Side-chain changes in a minibinder against dihydroneopterin triphosphate diphosphatase

The target, dihydroneopterin triphosphate diphosphatase from an unclassified gammaproteobacterium: MPQYRRPESVLVVIYTPKYECLLLERVNPIGFWQSVTGTLQWGESLQEAAVREVFEETGLGTSGLWDTGIRRSFPILPEWKDRYEEGVKENMEHLLYLKIPAICQITLNPAEHLSYRWENLKKSIQTVASWTNREALERLLHMSDD

The starting binder, a helical protein of 68 residues: QTIDEIFEILVALAKAMDDEELFQFVYPLYYEAERAAERGDGDDDDDDDDVEQQMYQLLEIFIRQRRQ

Co-folded model of the target and the binder:
């Protein structure tokens, strides 16, 4: 049935050459900060989904988008199993980076996020709520320090 | 373990909010804590404390949010 949720998502870390990172605050719960995330639609490539999610959540274009090839899996709890086809047991999150030229004003989707800020990379690592988001920022820090 | 108890509360909150995405954020933290605890007998208390603090900070975020 084409109405099942696709068990794949993107995590897109958006940053500038000065390693300023875009963080979005969830409407629910308040205080939960994150990079861009979202579930792939059926028929989308990974790149197409990342482009769509970045535009929907921030209004930004995606020149400089890079698929790292890094994936993380999570189990689907019984409470949510009916959202997926029979036999699907895990969701997979794909990590991408988006390097943009400079900090800028963005356009939030207020149904999903209530505020945003640009934060330096080292502080961003401490600010984000998600382990995979933190890992992605730490990986970026390694690339910056070399 | 205290980490197990905090995790169960966080999972219960994600279920109560019907927010699968929030569960996906919580799960990797618990999973890595379980792996660290299994490998670091007796000398991993500092690592467990760091993860426990992170999970507790996540719990405080959820608690500030009124149940739907």
């Amino acid at each position: 049935m084409p109405q099942y949720r696709r068990p794949e998502s993107v995590l897109v870390v958006i940053y500038t050459p000065k390693y300023e990172c875009l963080l979005l605050e969830r409407v629910n719960p308040i205080g939960f900060w994150q990079s861009v995330t979202g579930t792939l639609q059926w028929g989308e490539s990974l790149q197409e989904a990342a482009v769509r999610e970045v535009f929907e959540e921030t209004g930004l274009g995606t020149s400089g988008l890079w698929d790292t090839g890094i994936r993380r899996s999570f189990p689907i709890l019984p409470e949510w199993k009916d959202r997926y086809e029979e036999g699907v047991k895990e969701n997979m999150e794909h990590l991408l980076y988006l390097k943009i030229p400079a900090i800028c004003q963005i356009t939030l989707n207020p149904a999903e996020h209530l505020s945003y800020r640009w934060e330096n990379l080292k502080k961003s690592i401490q600010t984000v709520a998600s382990w995979t988001n933190r890992e992605a920022l730490e990986r970026l820090l390694h690339m910056s320090d070399d | 373990q205290t980490i197990d108890e905090i995790f169960e509360i966080l999972v219960a909150l994600a279920k109560a909010m019907d927010d699968e995405e929030l569960f996906q954020f919580v799960y990797p933290l618990y999973y890595e804590a379980e792996r660290a605890a299994e490998r670091g007998d007796g000398d991993d208390d500092d690592d467990d404390d760091d993860v426990e603090q992170q999970m507790y900070q996540l719990l405080e975020i959820f608690i500030r949010q009124r149940r739907q």

The target site combined strand residues such as Arg26, Phe32 and Phe74, loop residues such as Pro29, Trp80 and Ser130, and the helical Arg83, Trp131 and Arg134. Every structure and binding outcome here came from computation, with nothing measured by experiment. The starting binder had no reliably predicted placement on the target. Each candidate added mutations to the best binder so far, called the current lead, and was compared with it.

1. A14G+F25V ranked lower than the starting binder. The mutations shrank side chains in helices 1 and 2, and glycine and valine both tend to be poor helix formers. Neither design docked convincingly, so no contacts could explain the difference.

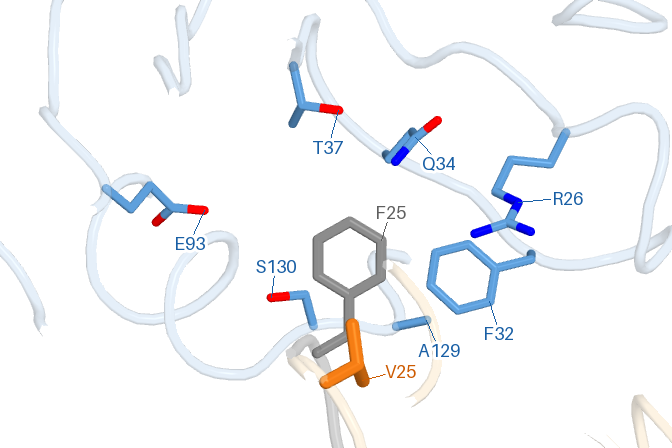
F25V near target Phe32 and Ser130, with the old side chain gray, the new one orange and target residues blue. Throughout, dashed lines are the polar contacts of just the one model drawn; the text counts only contacts that most of the models share.

2. D18A+L58D was predicted to bind worse. It removed a negative charge from the loop after helix 1 and replaced a hydrophobic side chain in helix 3 with an acidic one. The binder's placement remained uncertain, and the starting design stayed the current lead.

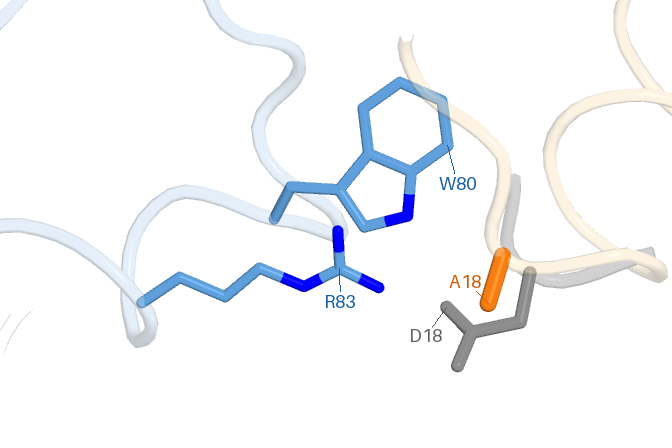
D18A with target Trp80 and Arg83.

3. F25A was predicted to boost binding and became the current lead. The binder now had a credible pose, with Ala25 of helix 2 resting against target Phe32 and Ser130 and making a backbone-to-backbone hydrogen bond with target Trp131. Such a bond requires close approach, which the phenylalanine ring had probably obstructed.

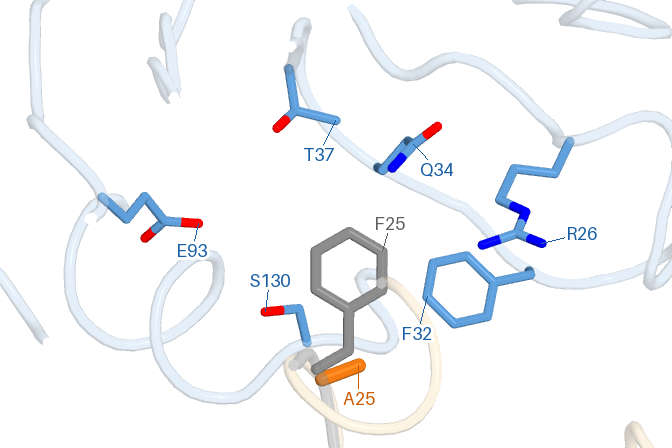
F25A with target Phe32, Gln34, Thr37 and Ser130.

4. E21H+L58Q ranked far lower. In the current lead, Glu21 of helix 2 formed a salt bridge with target Arg26 and a hydrogen bond with target Gln34, while Leu58 of helix 3 touched target Ala129. With the charge removed and the leucine made polar, the binder no longer docked reliably. This candidate alone could not separate the two effects.

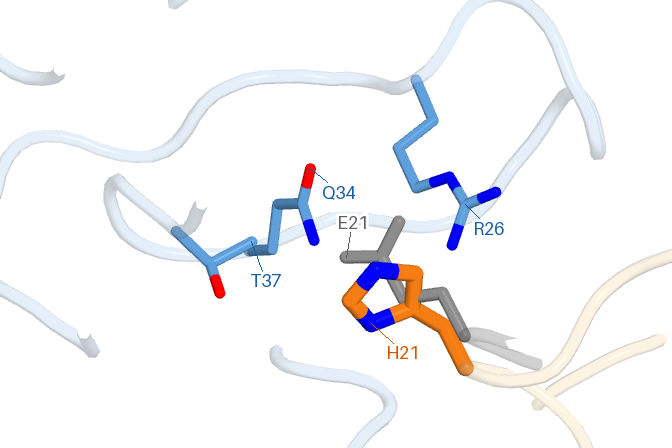
E21H with target Arg26, Gln34 and Thr37.

5. V11W+A14W was predicted to diminish binding sharply. In helix 1, Val11 had only grazed target Leu77, and Ala14 target Trp80. With tryptophans in their place the pose became uncertain, suggesting too little room for both large rings.

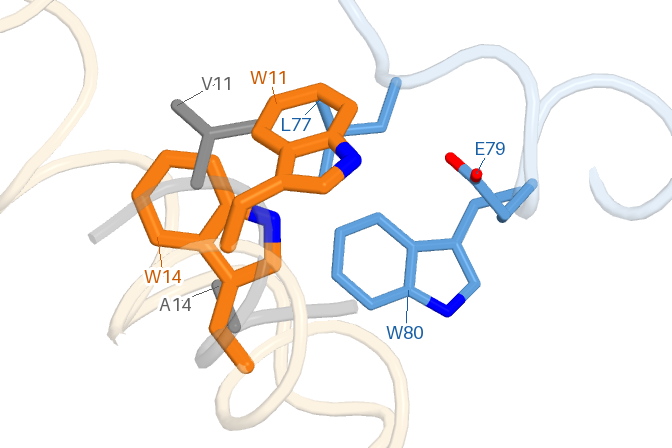
V11W+A14W with target Leu77, Glu79 and Trp80.

6. E20K+Q65E was predicted to bind much worse and lost its defined pose. Glu20 of helix 2 had formed salt bridges with target Arg5 and Arg83, lain against target Trp80 and Tyr84, and hydrogen-bonded to that tyrosine. A lysine would likely be repelled by the arginines. Gln65 of helix 3 had touched target Pro29 and hydrogen-bonded to the backbone of target Ile30, and glutamate lacks its amide donor. Either mutation could have been costly.

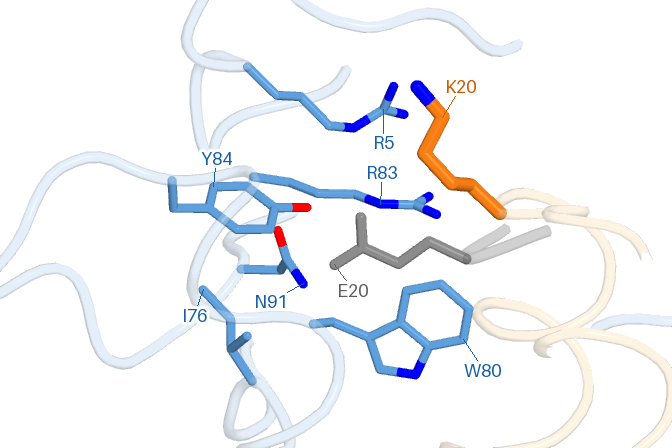
E20K with target Arg5, Trp80, Arg83 and Tyr84.

7. L29Y+D50E ranked higher, and both mutations were carried forward. Leu29 of helix 2 had simply packed against target Trp131. Tyr29 kept that contact and reached further across the target, touching Ser130 and hydrogen-bonding to Arg134 and the Ala129 backbone, although binder Gln54 lost contact with Trp131. Position 50, in helix 3, made no lasting contact in either form. The tyrosine's ring and hydroxyl were thus the likelier source of the gain, though untested alone.

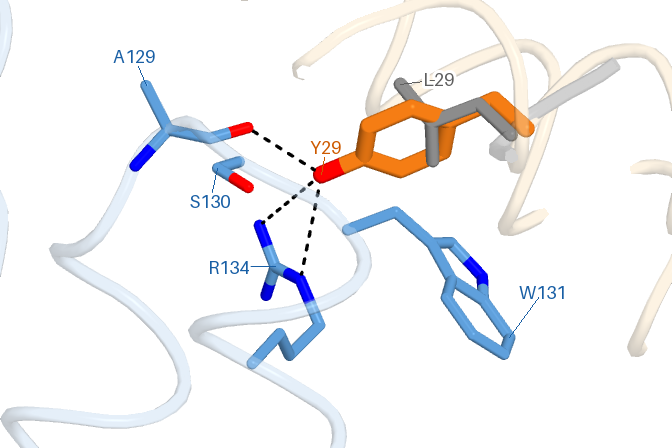
L29Y with target Ala129, Ser130, Trp131 and Arg134.

8. E21V+L22Y, both in helix 2, was predicted to diminish binding. Val21 still touched target Arg26 but could supply neither the glutamate's salt bridge nor its hydrogen bond to target Gln34. Tyr22 packed against target Phe32, which the leucine had only brushed. Binder Asp18 also lost a backbone hydrogen bond to target Arg83, and binder Phe62 left target Pro29. The new packing apparently did not repay these losses.

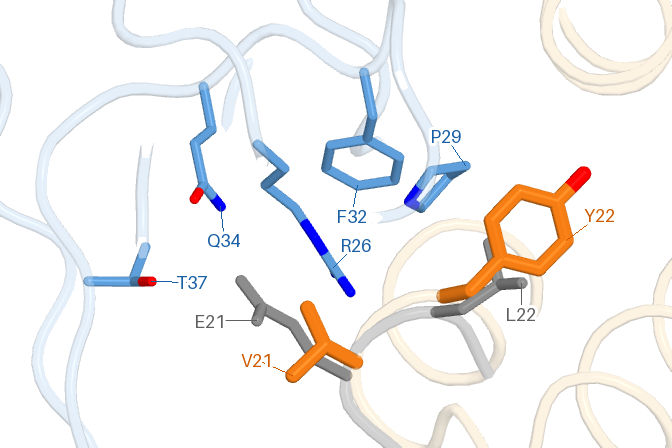
E21V+L22Y with target Arg26, Pro29, Phe32 and Gln34.

9. A25E+Y29W ranked much lower, with no dependable pose. Glutamate put a longer, charged side chain where Ala25 had fitted closely against target Phe32 and Ser130. Tryptophan enlarged position 29 and removed the hydroxyl suited to bonding near target Ala129 and Arg134. Crowding along this face of helix 2 was a plausible cause, from either mutation or both.

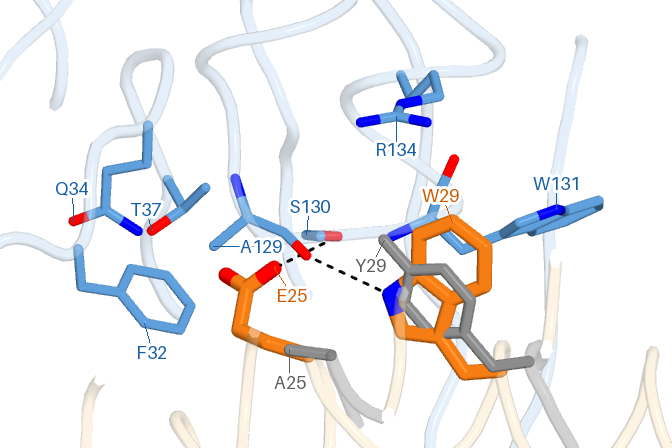
A25E+Y29W with target Phe32, Ala129, Ser130, Trp131 and Arg134.

10. P28G+Y31E was predicted to bind better and became the current lead. Pro28 of helix 2 had packed against target Phe74 and Trp131, whereas Gly28 only skimmed Trp131. Position 31 had no persistent target contact before or after. New packing appeared elsewhere: binder Met17 on target Asn28, binder Leu22 on target Phe32, and binder Tyr27 on target Phe74. Removing a mid-helix proline may have let the binder settle differently, but the contribution of Y31E was unknown.

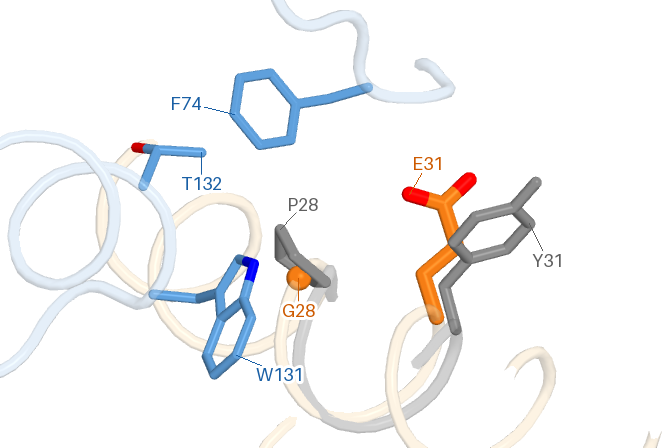
P28G+Y31E with target Phe74, Trp131 and Thr132.

11. For F23A+Q24V, both in helix 2, predicted binding was far worse. Phe23 had covered target Pro75, Leu77 and Trp80, while alanine reached only Trp80. Val24 touched target Phe74 as the glutamine had. The binder also lost salt bridges from Lys15 to target Glu79 and from Glu20 to target Arg5, along with the Ala25 backbone bond. Vacating the hydrophobic patch may have loosened the wider interface, though valine could also have weakened the helix.

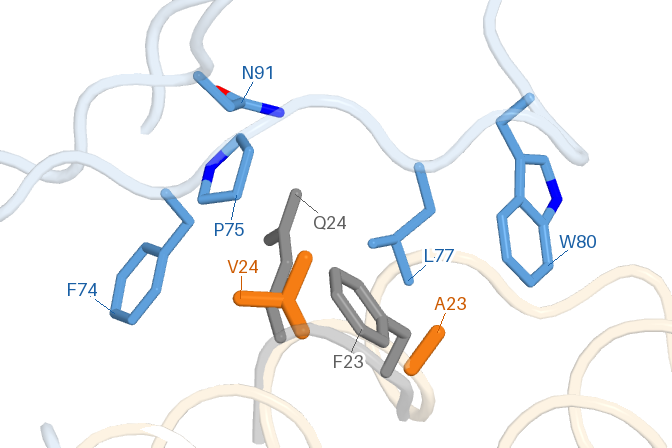
F23A+Q24V with target Phe74, Pro75, Leu77 and Trp80.

12. V51I+Y56L ranked higher, and both mutations joined the current lead. Neither helix 3 position contacted the target consistently, before or after. Binder Met17 lost its packing on target Asn28, as did binder Phe62 on target Pro29, so the contacts did not explain the gain. An effect on the binder's own fold was possible.

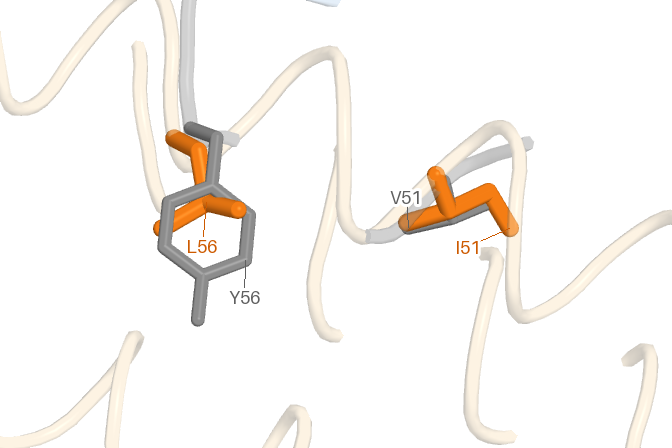
V51I+Y56L, with no target residue near enough to be drawn.

13. E21H ranked about level with the current lead and was not kept. Glu21 had a salt bridge with target Arg26 and hydrogen bonds with target Gln34 and Thr37. His21 instead hydrogen-bonded to Arg26 and packed against target Phe32, while binder Tyr29 gained packing on target Ala129. The new contacts apparently offset the old. This pointed toward L58Q as the problem in candidate 4, although that test used an earlier lead.

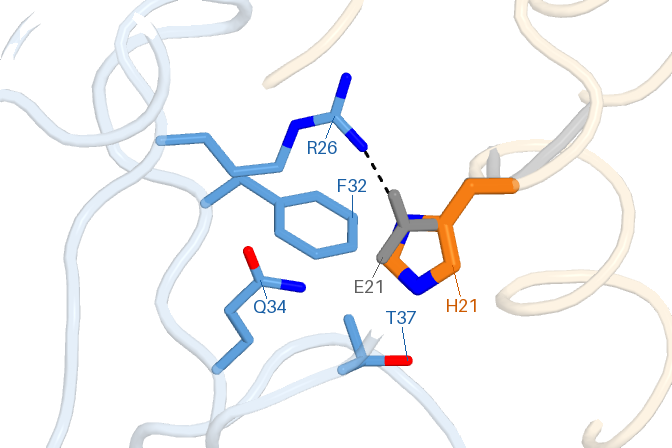
E21H with target Arg26, Phe32, Gln34 and Thr37.

14. A14Q+F23Y was predicted to diminish binding greatly. Gln14, like the alanine, made only glancing contact with target Trp80. Tyr23 kept the packing on target Leu77 and Trp80 but met target Pro75 through a hydrogen bond to its backbone. Binder Glu20 lost a hydrogen bond to target Asn91, while binder Leu22 and Phe62 gained packing on target Arg26 and Pro29, respectively. These modest shifts did not account for so large a drop.

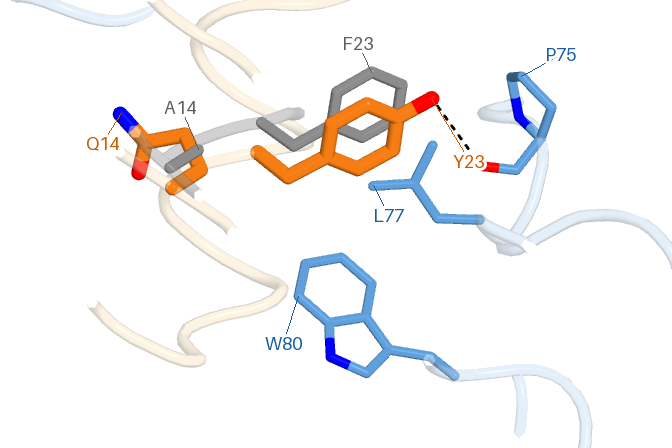
A14Q+F23Y with target Pro75, Leu77 and Trp80.

15. E50M+F62H, both in helix 3, ranked lower. Met50 reached target Arg134, where the glutamate had made no stable contact, and His62 touched target Pro29 as well as Phe32. However, binder Leu22 lost its packing on both Pro29 and Phe32, and binder Ile61 on Phe32. The more polar histidine may have unsettled this hydrophobic cluster, though its effect was not isolated.

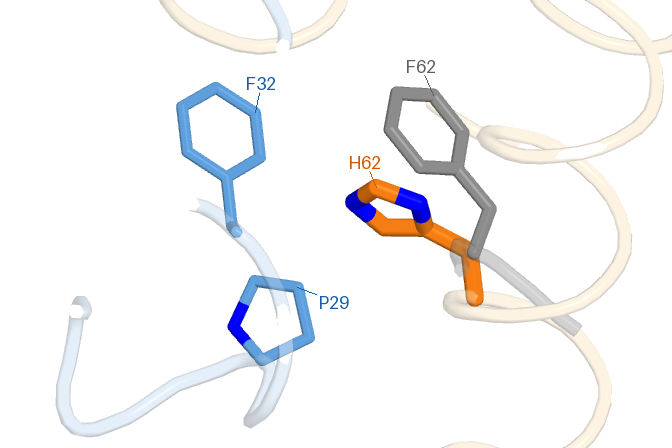
F62H with target Pro29 and Phe32.

16. E21H+F23Y left predicted binding essentially unchanged, so the current lead stayed. His21 again traded the salt bridge for a hydrogen bond to target Arg26 and packing on target Phe32. Tyr23 again bonded to the backbone of target Pro75 while covering target Leu77 and Trp80. Because tyrosine was tolerated here, A14Q became the likelier cause of the drop in candidate 14, unless His21 was compensating.

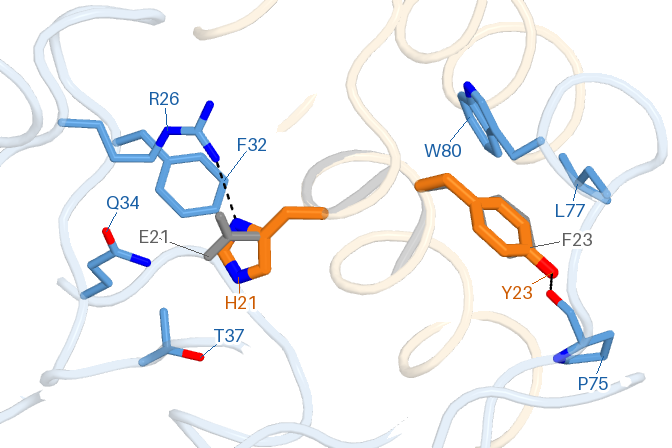
E21H+F23Y with target Arg26, Phe32, Pro75, Leu77 and Trp80.

17. E21H+D47R ranked about the same and was not adopted. His21 repeated its contacts with target Arg26 and Phe32. In helix 3, Arg47 brushed target Trp131, where the aspartate had made no lasting contact. Binder Tyr29, Phe62 and Gln65 gained packing on target Ala129, Pro29 and Asn28, respectively, yet these additions brought no clear predicted benefit.

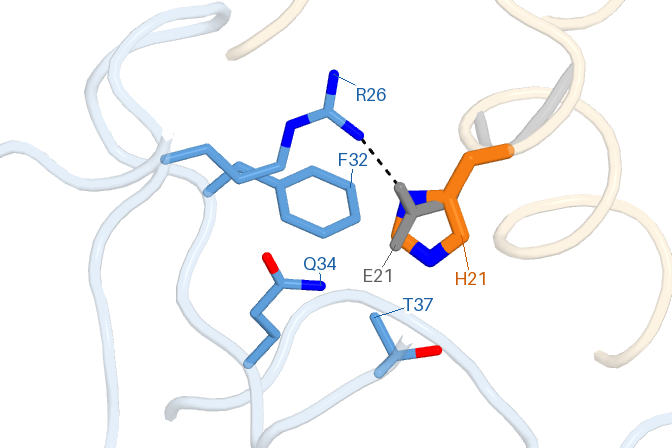
E21H with target Arg26, Phe32, Gln34 and Thr37.

The best design overall was candidate 12, carrying F25A+P28G+L29Y+Y31E+D50E+V51I+Y56L. It ranked far higher than the starting binder and had a confidently predicted interface.

Its sequence: QTIDEIFEILVALAKAMDDEELFQAVYGYYEEAERAAERGDGDDDDDDDEIEQQMLQLLEIFIRQRRQ

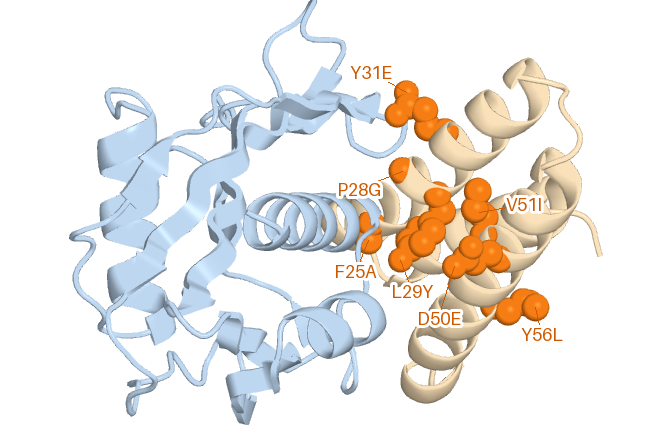
The whole final complex, with the target pale blue, the binder pale orange and side chains that differ from the start shown as orange spheres.

The predictions favored an interface built around binder helix 2. Position 25 did best with alanine, small enough to let the backbone reach target Trp131, and this was the only gain traced to a single mutation. Position 23 appeared to need an aromatic ring, phenylalanine or tyrosine, over target Leu77 and Trp80. Tyrosine suited position 29, packing on target Ser130 and Trp131 and bonding to the target Ala129 backbone. Glycine in place of Pro28 accompanied a further gain.

Around this core, the modelled interface paired acidic binder residues with target arginines: Asp18 with Arg83, Glu20 with Arg5 and Arg83, and Asp19 and Glu21 with Arg26. Histidine, which could still hydrogen-bond, also served at position 21. Binder Leu22, Leu58, Ile61 and Phe62 gave target Phe32 a hydrophobic cover, and binder Gln65 bonded to target Asn28 and the Ile30 backbone.

The predictions disfavored bulk at positions 11, 14 and 25, alanine at 23, lysine at 20, valine at 21, and polar replacements at 58 and 62. Most of these mutations came in pairs, so each warning remained an inference. Extra contacts alone did not reliably improve predicted binding, particularly when established ones were lost.